# Substitutions in a nanobody directed at a carboxypeptidase-like regulatory domain-containing protein

The target is a carboxypeptidase-like regulatory domain-containing protein from Alteromonadales.

Target sequence: MFIKERFIKSIKSIILLGLPLMISACQSDTVETETVCTTSLEPGIIIEIVDKASNDPISCGASVILQDSSYDEVLTHPQDSACSDDMNLSGAYERSGFYNVTVSKEGYEDWYAYDVEIESGTCHVKTISLKASMERK

Starting nanobody: QVQLQESGGGLVQAGGSLRLSCAASAAISSFPAVGWYRQAPGKERAAAAAAASGGITNAADSVKGRFTISRDNAKNTVYLQMNSLKPEDTAVYYCAALDPYSGEYDYWGQGTQVTVSS

Computed backbone of the complex, before any changes:
């Protein structure tokens, strides 16, 4: 019988690796691994948004709500930015948890996914890809 | 157009501190991440620190424990507090914001010079 590797990492850190840190400020993350981690922030969720009937991308004008307990994150197109319907939306950067996802767009029924788990890896969250196939009203 | 404007750069002696500010024309809560990048003479631009909208922050190993990124949503401003500055921190510092649609840092300020004398 093998003993599982213990959880040496922490949480808070930087990238979710903190481990007791406070923190400071603190961060501390304090799982002591080699420095293979990057300083970039990685998305927890990437969402492709398509019309269910045609499979055409329709992400422009859509909005996404990511909810995990009392945490709410809203993804919308920033004002005055260019938008292409084939772009995916990304969010929950470096935040693990269990998310309820709502996608809304004018002319479409709301799309839902429940209890989407985002896990932490050693350096970064493990990105989840979702495809929201939306039905027209 | 989203616009970012840095301020707070300047000349400082080694061991000193500076606080950089980045004012945004759009609400900073509309970006899943914001960050500070720097470009030292003769080098490529590199990440110094970043903050996700959920509160998680990261910093390059060379500045960890010395640099702290934060935001003030009421003032629509991102800060970089730089302590224990070293000559190798001399660079142009850029504020950047991530577009949730591209997943890339698409919005950049013009940069502010930080010079650390020995």
């Amino acid at each position: 019988m093998f003993i599982k590797e213990r959880f040496i990492k922490s949480i808070k850190s930087i990238i979710l690796l903190g481990l007791p840190l406070m923190i400071s400020a603190c961060q501390s993350d304090t799982v002591e691994t080699e420095t293979v981690c990057t300083t970039s922030l990685e998305p927890g969720i990437i969402i492709e948004i398509v019309d269910k009937a045609s499979n055409d991308p329709i992400s422009c004008g859509a909005s996404v709500i990511l909810q995990d307990s009392s945490y709410d994150e809203v993804l919308t197109h920033p004002q005055d930015s260019a938008c292409s319907d084939d772009m995916n939306l990304s969010g929950a950067y470096e935040r693990s948890g269990f998310y309820n996802v709502t996608v809304s767009k004018e002319g479409y029924e709301d799309w839902y996914a429940y209890d989407v788990e985002i896990e932490s890896g050693t350096c970064h969250v493990k990105t989840i890809s979702l495809k929201a196939s939306m039905e027209r009203k | 157009q989203v616009q970012l404007q840095e301020s707070g750069g300047g000349l400082v002696q080694a061991g000193g501190s500076l606080r950089l500010s980045c004012a945004a024309s759009a609400a900073i809560s509309s970006f899943p991440a914001v960050g500070w990048y720097r470009q030292a003479p003769g080098k490529e631009r590199a990440a110094a620190a970043a903050a996700a909208s959920g509160g998680i922050t990261n910093a390059a190993d060379s500045v960890k424990g010395r640099f702290t990124i934060s935001r003030d949503n009421a003032k629509n401003t991102v800060y970089l507090q730089m302590n224990s500055l070293k000559p190798e921190d001399t660079a142009v510092y850029y504020c950047a914001a991530l577009d949730p649609y591209s997943g890339e840092y698409d919005y950049w300020g013009q940069g502010t010079q930080v010079t650390v004398s020995s």

However plausible they seem, the structures and binding effects described here are computed predictions, not measurements.

(1) In the S53A+L98Y variant, the binder's predicted hold on the target is much weaker. In the starting design, which serves as the baseline, L98 in CDR3 rests against target Y93, while S53 in CDR2 grazes target Y71 and E73. The variant has no reliable bound structure. A bulkier ring may crowd target Y93, but the two substitutions cannot be judged separately.

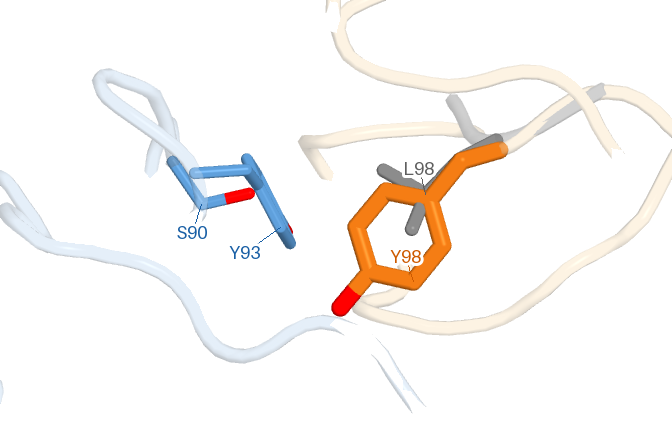
L98Y beside target S90 and Y93, with the old side chain in gray, the new one in orange and target residues in blue. Throughout, dashed lines are the polar contacts of just the one model drawn; the text counts only contacts that most of the models share.

(2) The L98G+Y105E pair sharply lowers predicted affinity. Both positions lie in CDR3. Glycine removes the side chain that meets target Y93, and glutamate puts a charge where tyrosine lightly touches the nonpolar target L41. Either could be costly, but the model cannot place this variant with confidence.

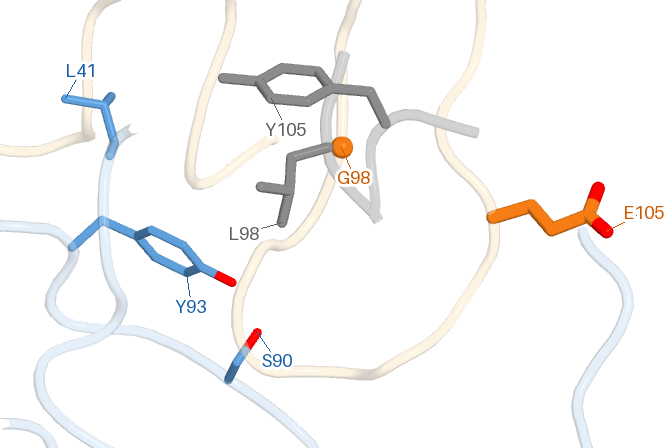
L98G+Y105E with target L41, S90 and Y93.

(3) The model suggests that S102A+Y105R hinders recognition of the target. These CDR3 residues make only marginal contacts in the baseline, S102 with target N88 and Y105 with target L41. The variant loses a small hydroxyl group and exchanges an aromatic ring for a positive charge. Without a dependable structure, the cause of the decline remains open.

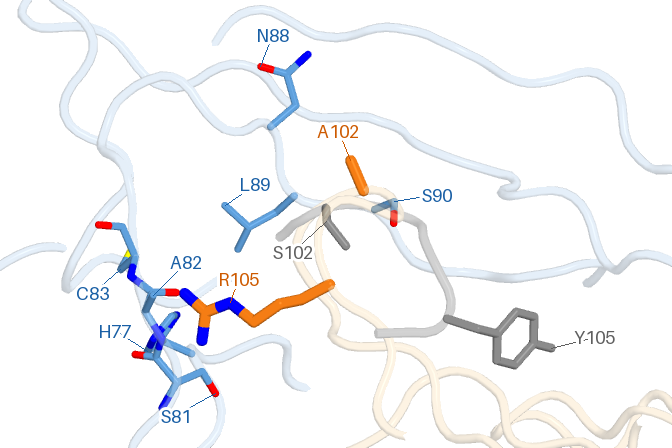
S102A+Y105R with target residues including H77, N88, L89 and S90.

(4) When introduced into this binder, I56P has essentially no effect on predicted binding. Proline at this CDR2 position lies against target E94, as isoleucine does, which suggests that a compact ring can supply the same contact. The substitution is not retained.

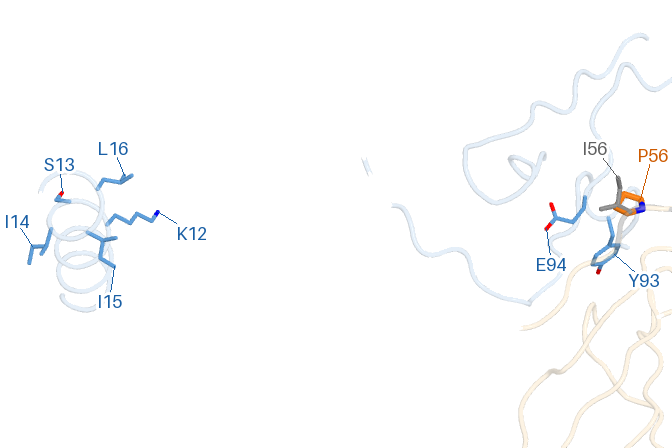
I56P with target Y93, E94 and the stretch from K12 to L16.

(5) Against the target, the D99N form is predicted to perform on a par with the baseline. Aspartate in CDR3 packs against target P78, whereas asparagine only brushes it. Neither the negative charge nor that close contact appears essential. The baseline stays the same.

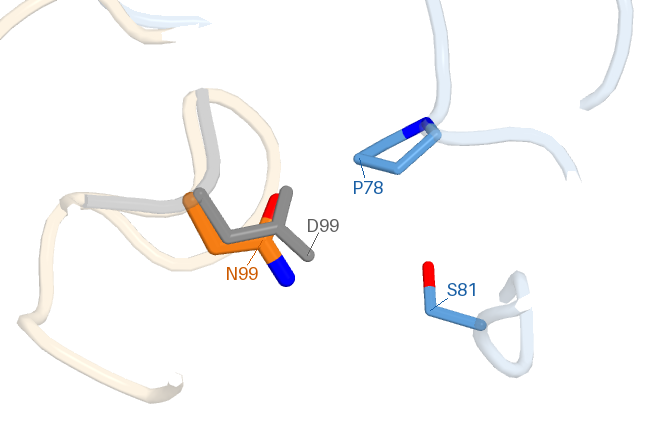
D99N beside target P78 and S81.

(6) In the Y105V variant, the modelled hold on the target is far weaker. A small branched side chain replaces the CDR3 aromatic ring, and no trustworthy complex emerges. The slight contact between Y105 and target L41 does not explain so large a loss. The tyrosine may instead help shape its own loop.

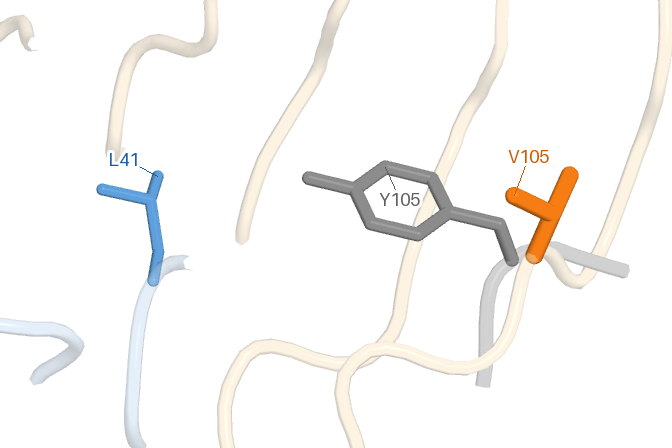
Y105V beside target L41.

(7) Together, A33I+L98N greatly lower computed affinity. In the baseline, A33 in CDR1 just reaches target L41, and L98 lies against target Y93. The variant adds bulk at the first site and a polar amide at the second. Crowding and lost hydrophobic contact are both possible causes, although the bound arrangement is uncertain.

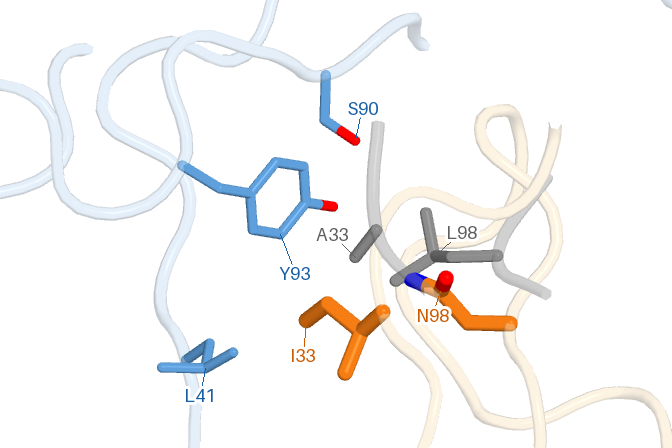
A33I+L98N with target L41, S90 and Y93.

(8) The model suggests that G54M+L98M severely hinders recognition. G54 in CDR2 skims target Y71 and R95, and methionine there adds bulk while restricting the backbone. At binder position 98, methionine remains hydrophobic but lacks leucine's branching. No reliable complex is obtained. All four variants that replace L98 fare badly, which points to a role for its contact with target Y93, though each carries a second substitution.

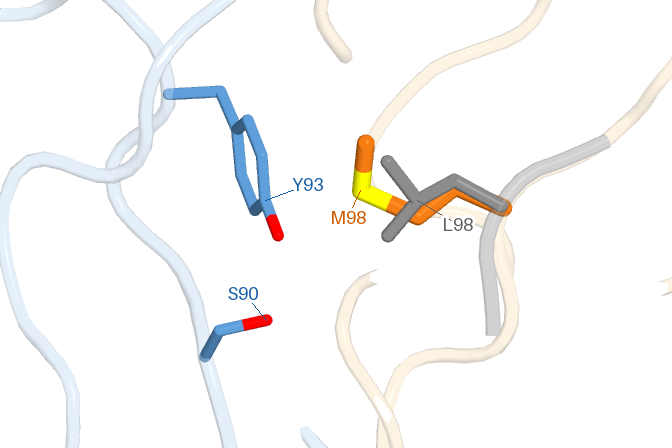
L98M beside target S90 and Y93.

(9) When introduced into this binder, A50L greatly improves predicted binding. Alanine at this CDR2 position contacts target L41. Leucine keeps that contact and also reaches target S40, probably filling spare room and burying more nonpolar surface beside the target's leucine. This variant becomes the baseline.

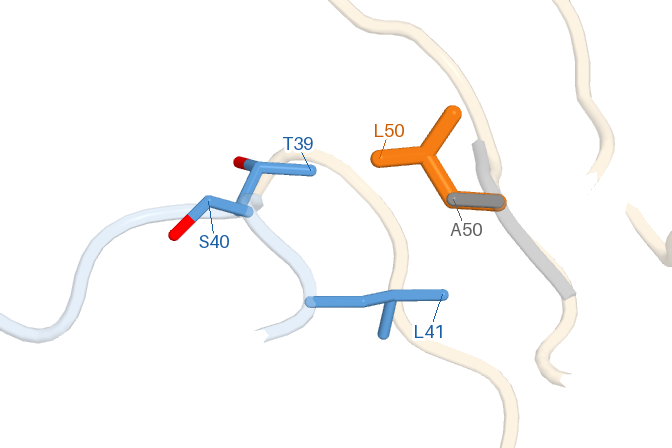
A50L with target T39, S40 and L41.

(10) The N58R form is expected to perform about as well as the new baseline. N58 in CDR2 hydrogen-bonds to the backbone of target T38 and T39. Arginine gives up those bonds but packs against target T39, L41 and E94, forms a salt bridge with that glutamate, and hydrogen-bonds to target H124 and the C123 backbone. The cost of desolvating and ordering a long charged side chain may offset these additions. N58 stays.

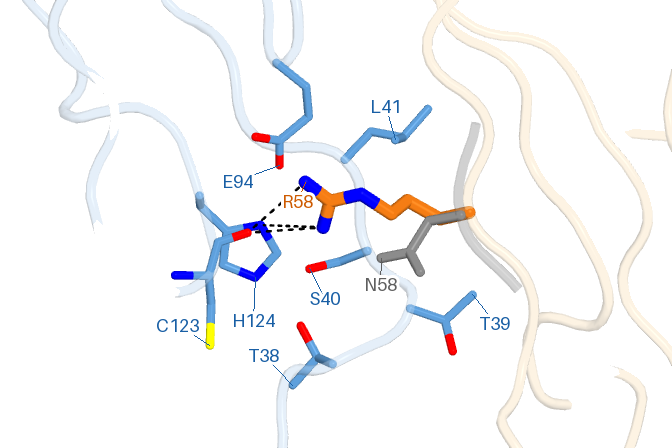
N58R with target residues including T38, T39, L41, E94, C123 and H124.

(11) In the P32V+Y101G variant, the predicted hold on the target is much weaker. P32 in CDR1 sits against target Y93. Y101 in CDR3 hydrogen-bonds to the target backbone and contacts a broad patch including target T76, H77, C83 and L89. The variant cannot be positioned reliably. Removing proline and introducing glycine could each loosen a loop, so the loss cannot simply be assigned to the missing tyrosine contacts.

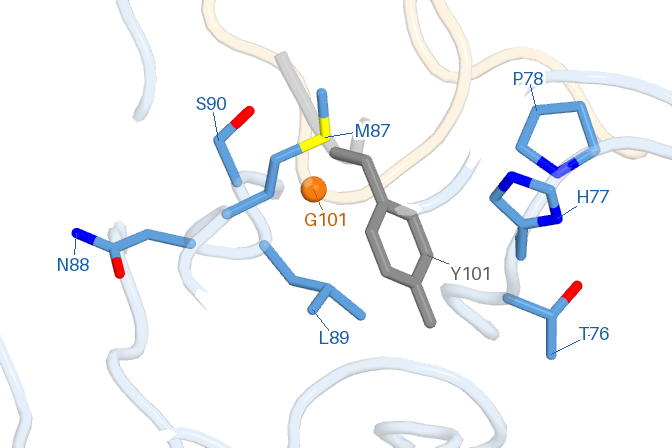
Y101G with target T76 to P78 and M87 to S90.

(12) The S53L+I56T pair raises predicted affinity. In CDR2, L53 now packs against target E73, which serine only grazes. T56 preserves the contact with target E94 and adds a hydrogen bond to its backbone. Greater reach at one site, a new polar group at the other, or both may account for the gain, which comes even though binder P100 loses its packing against target P78. Both substitutions join A50L in the baseline.

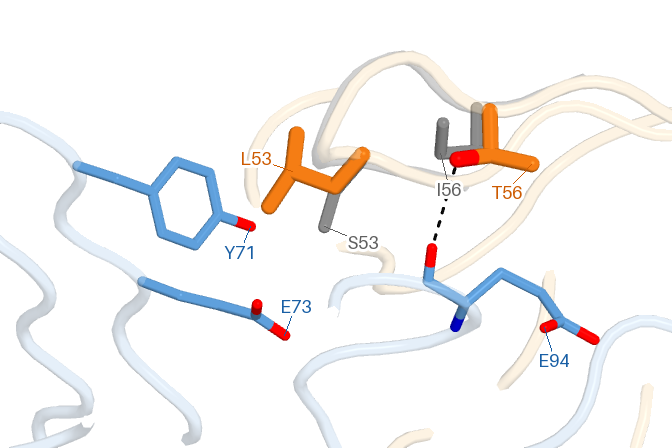
S53L+I56T with target Y71, E73 and E94.

(13) The model suggests that A52V+T56S strongly hinders recognition. In the baseline CDR2, the methyl group of A52 meets target Y93, and valine may be too large for that space. Serine keeps the hydroxyl of T56 but loses a methyl group beside target E94. With no dependable structure and two simultaneous changes, neither can be singled out.

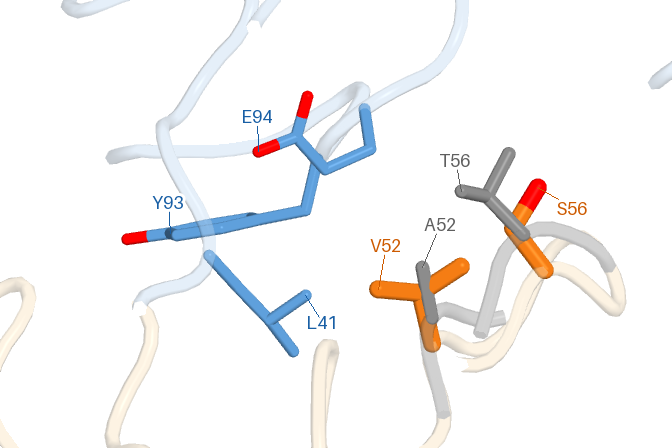
A52V+T56S with target L41, Y93 and E94.

(14) When introduced into this binder, D99S+Y101A improves predicted binding. In CDR3, position 99 only brushes target P78, both before and after. A101 keeps a contact with target H77 but gives up tyrosine's backbone hydrogen bonds and its packing against target T76, C83 and L89. Meanwhile, binder Y107 gains packing against target P78 and a hydrogen bond to target D80. The smaller side chains may let the loop settle more favorably, and the tyrosine at 101 proves dispensable in this setting. Both substitutions are carried forward.

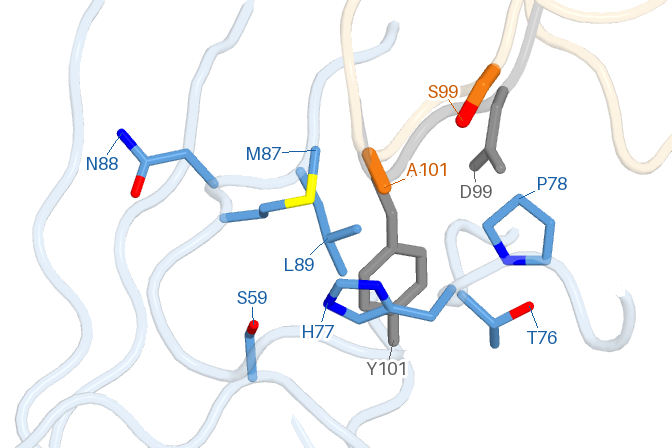
D99S+Y101A with target residues including T76, H77, P78 and L89.

(15) Against the target, the A52W+S99Y form is predicted to perform far worse than the baseline. Large aromatic groups replace small side chains facing target Y93 and P78, respectively, and no credible complex results. Crowding at binder position 52 would fit both this variant and the one containing A52V, although S99Y may also contribute.

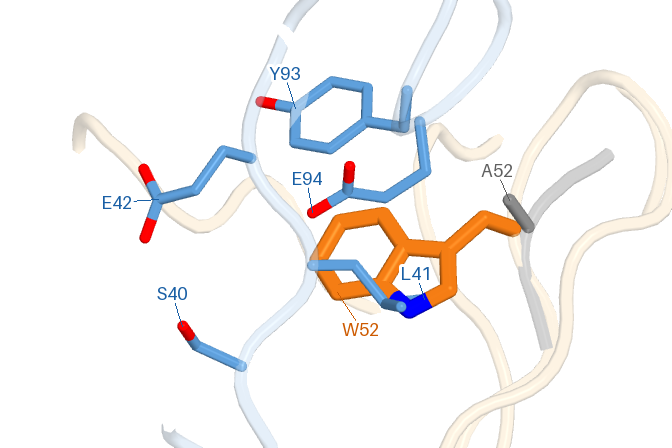
A52W with target S40, L41, E42, Y93 and E94.

(16) In the G103Y variant, the computed hold on the target is weaker. This CDR3 glycine lightly touches target S90 and Y93. Tyrosine packs against target I46, N88 and S90, and binder P100 regains its contact with target P78. The added contacts do not explain the decline; the loop may prefer a backbone shape that glycine adopts more easily. G103 stays.

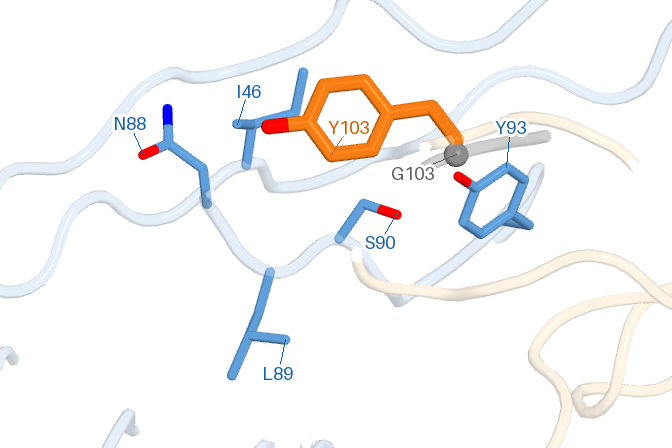
G103Y with target I46, N88, L89, S90 and Y93.

The best design overall is A50L+S53L+I56T+D99S+Y101A, which is predicted to bind far better than the starting nanobody.

Final sequence: QVQLQESGGGLVQAGGSLRLSCAASAAISSFPAVGWYRQAPGKERAAAALAALGGTTNAADSVKGRFTISRDNAKNTVYLQMNSLKPEDTAVYYCAALSPASGEYDYWGQGTQVTVSS

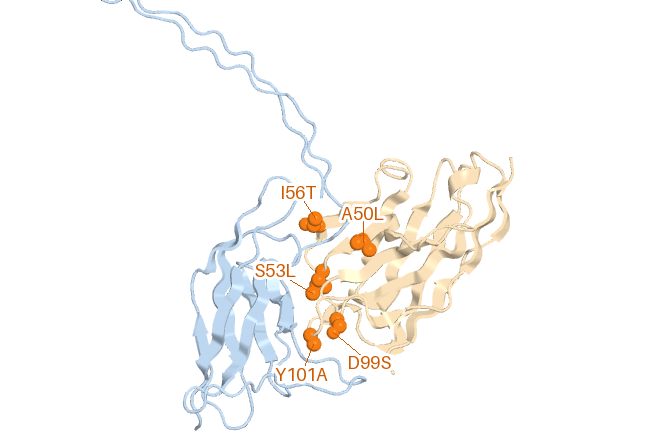
The final complex, with the target in pale blue, the binder in pale orange and the side chains that differ from the start as orange spheres.

The predictions favor closely fitted nonpolar side chains against a site made mostly of target loops. The clearest preference is for leucine at binder position 50, against target S40 and L41. Binder P32, A52 and L98 meet target Y93 and are best preserved, although the evidence comes from paired substitutions. L53 and T56 are favored together, packing against target E73 and hydrogen-bonding to the target E94 backbone, respectively. The small residues S99 and A101 are likewise favored as a pair, near target P78 and H77.

Further hydrogen bonds complete the modelled interface: binder N58 to the backbone of target T38 and T39, the binder P100 backbone to target S90, and binder Y107 and the V2 backbone to target D80. The predictions argue against replacing Y105, putting tyrosine at 103 and, less directly, enlarging A52. They also caution against valuing contacts for their own sake, since a side chain that touches more of the target can leave predicted binding unchanged or weaker.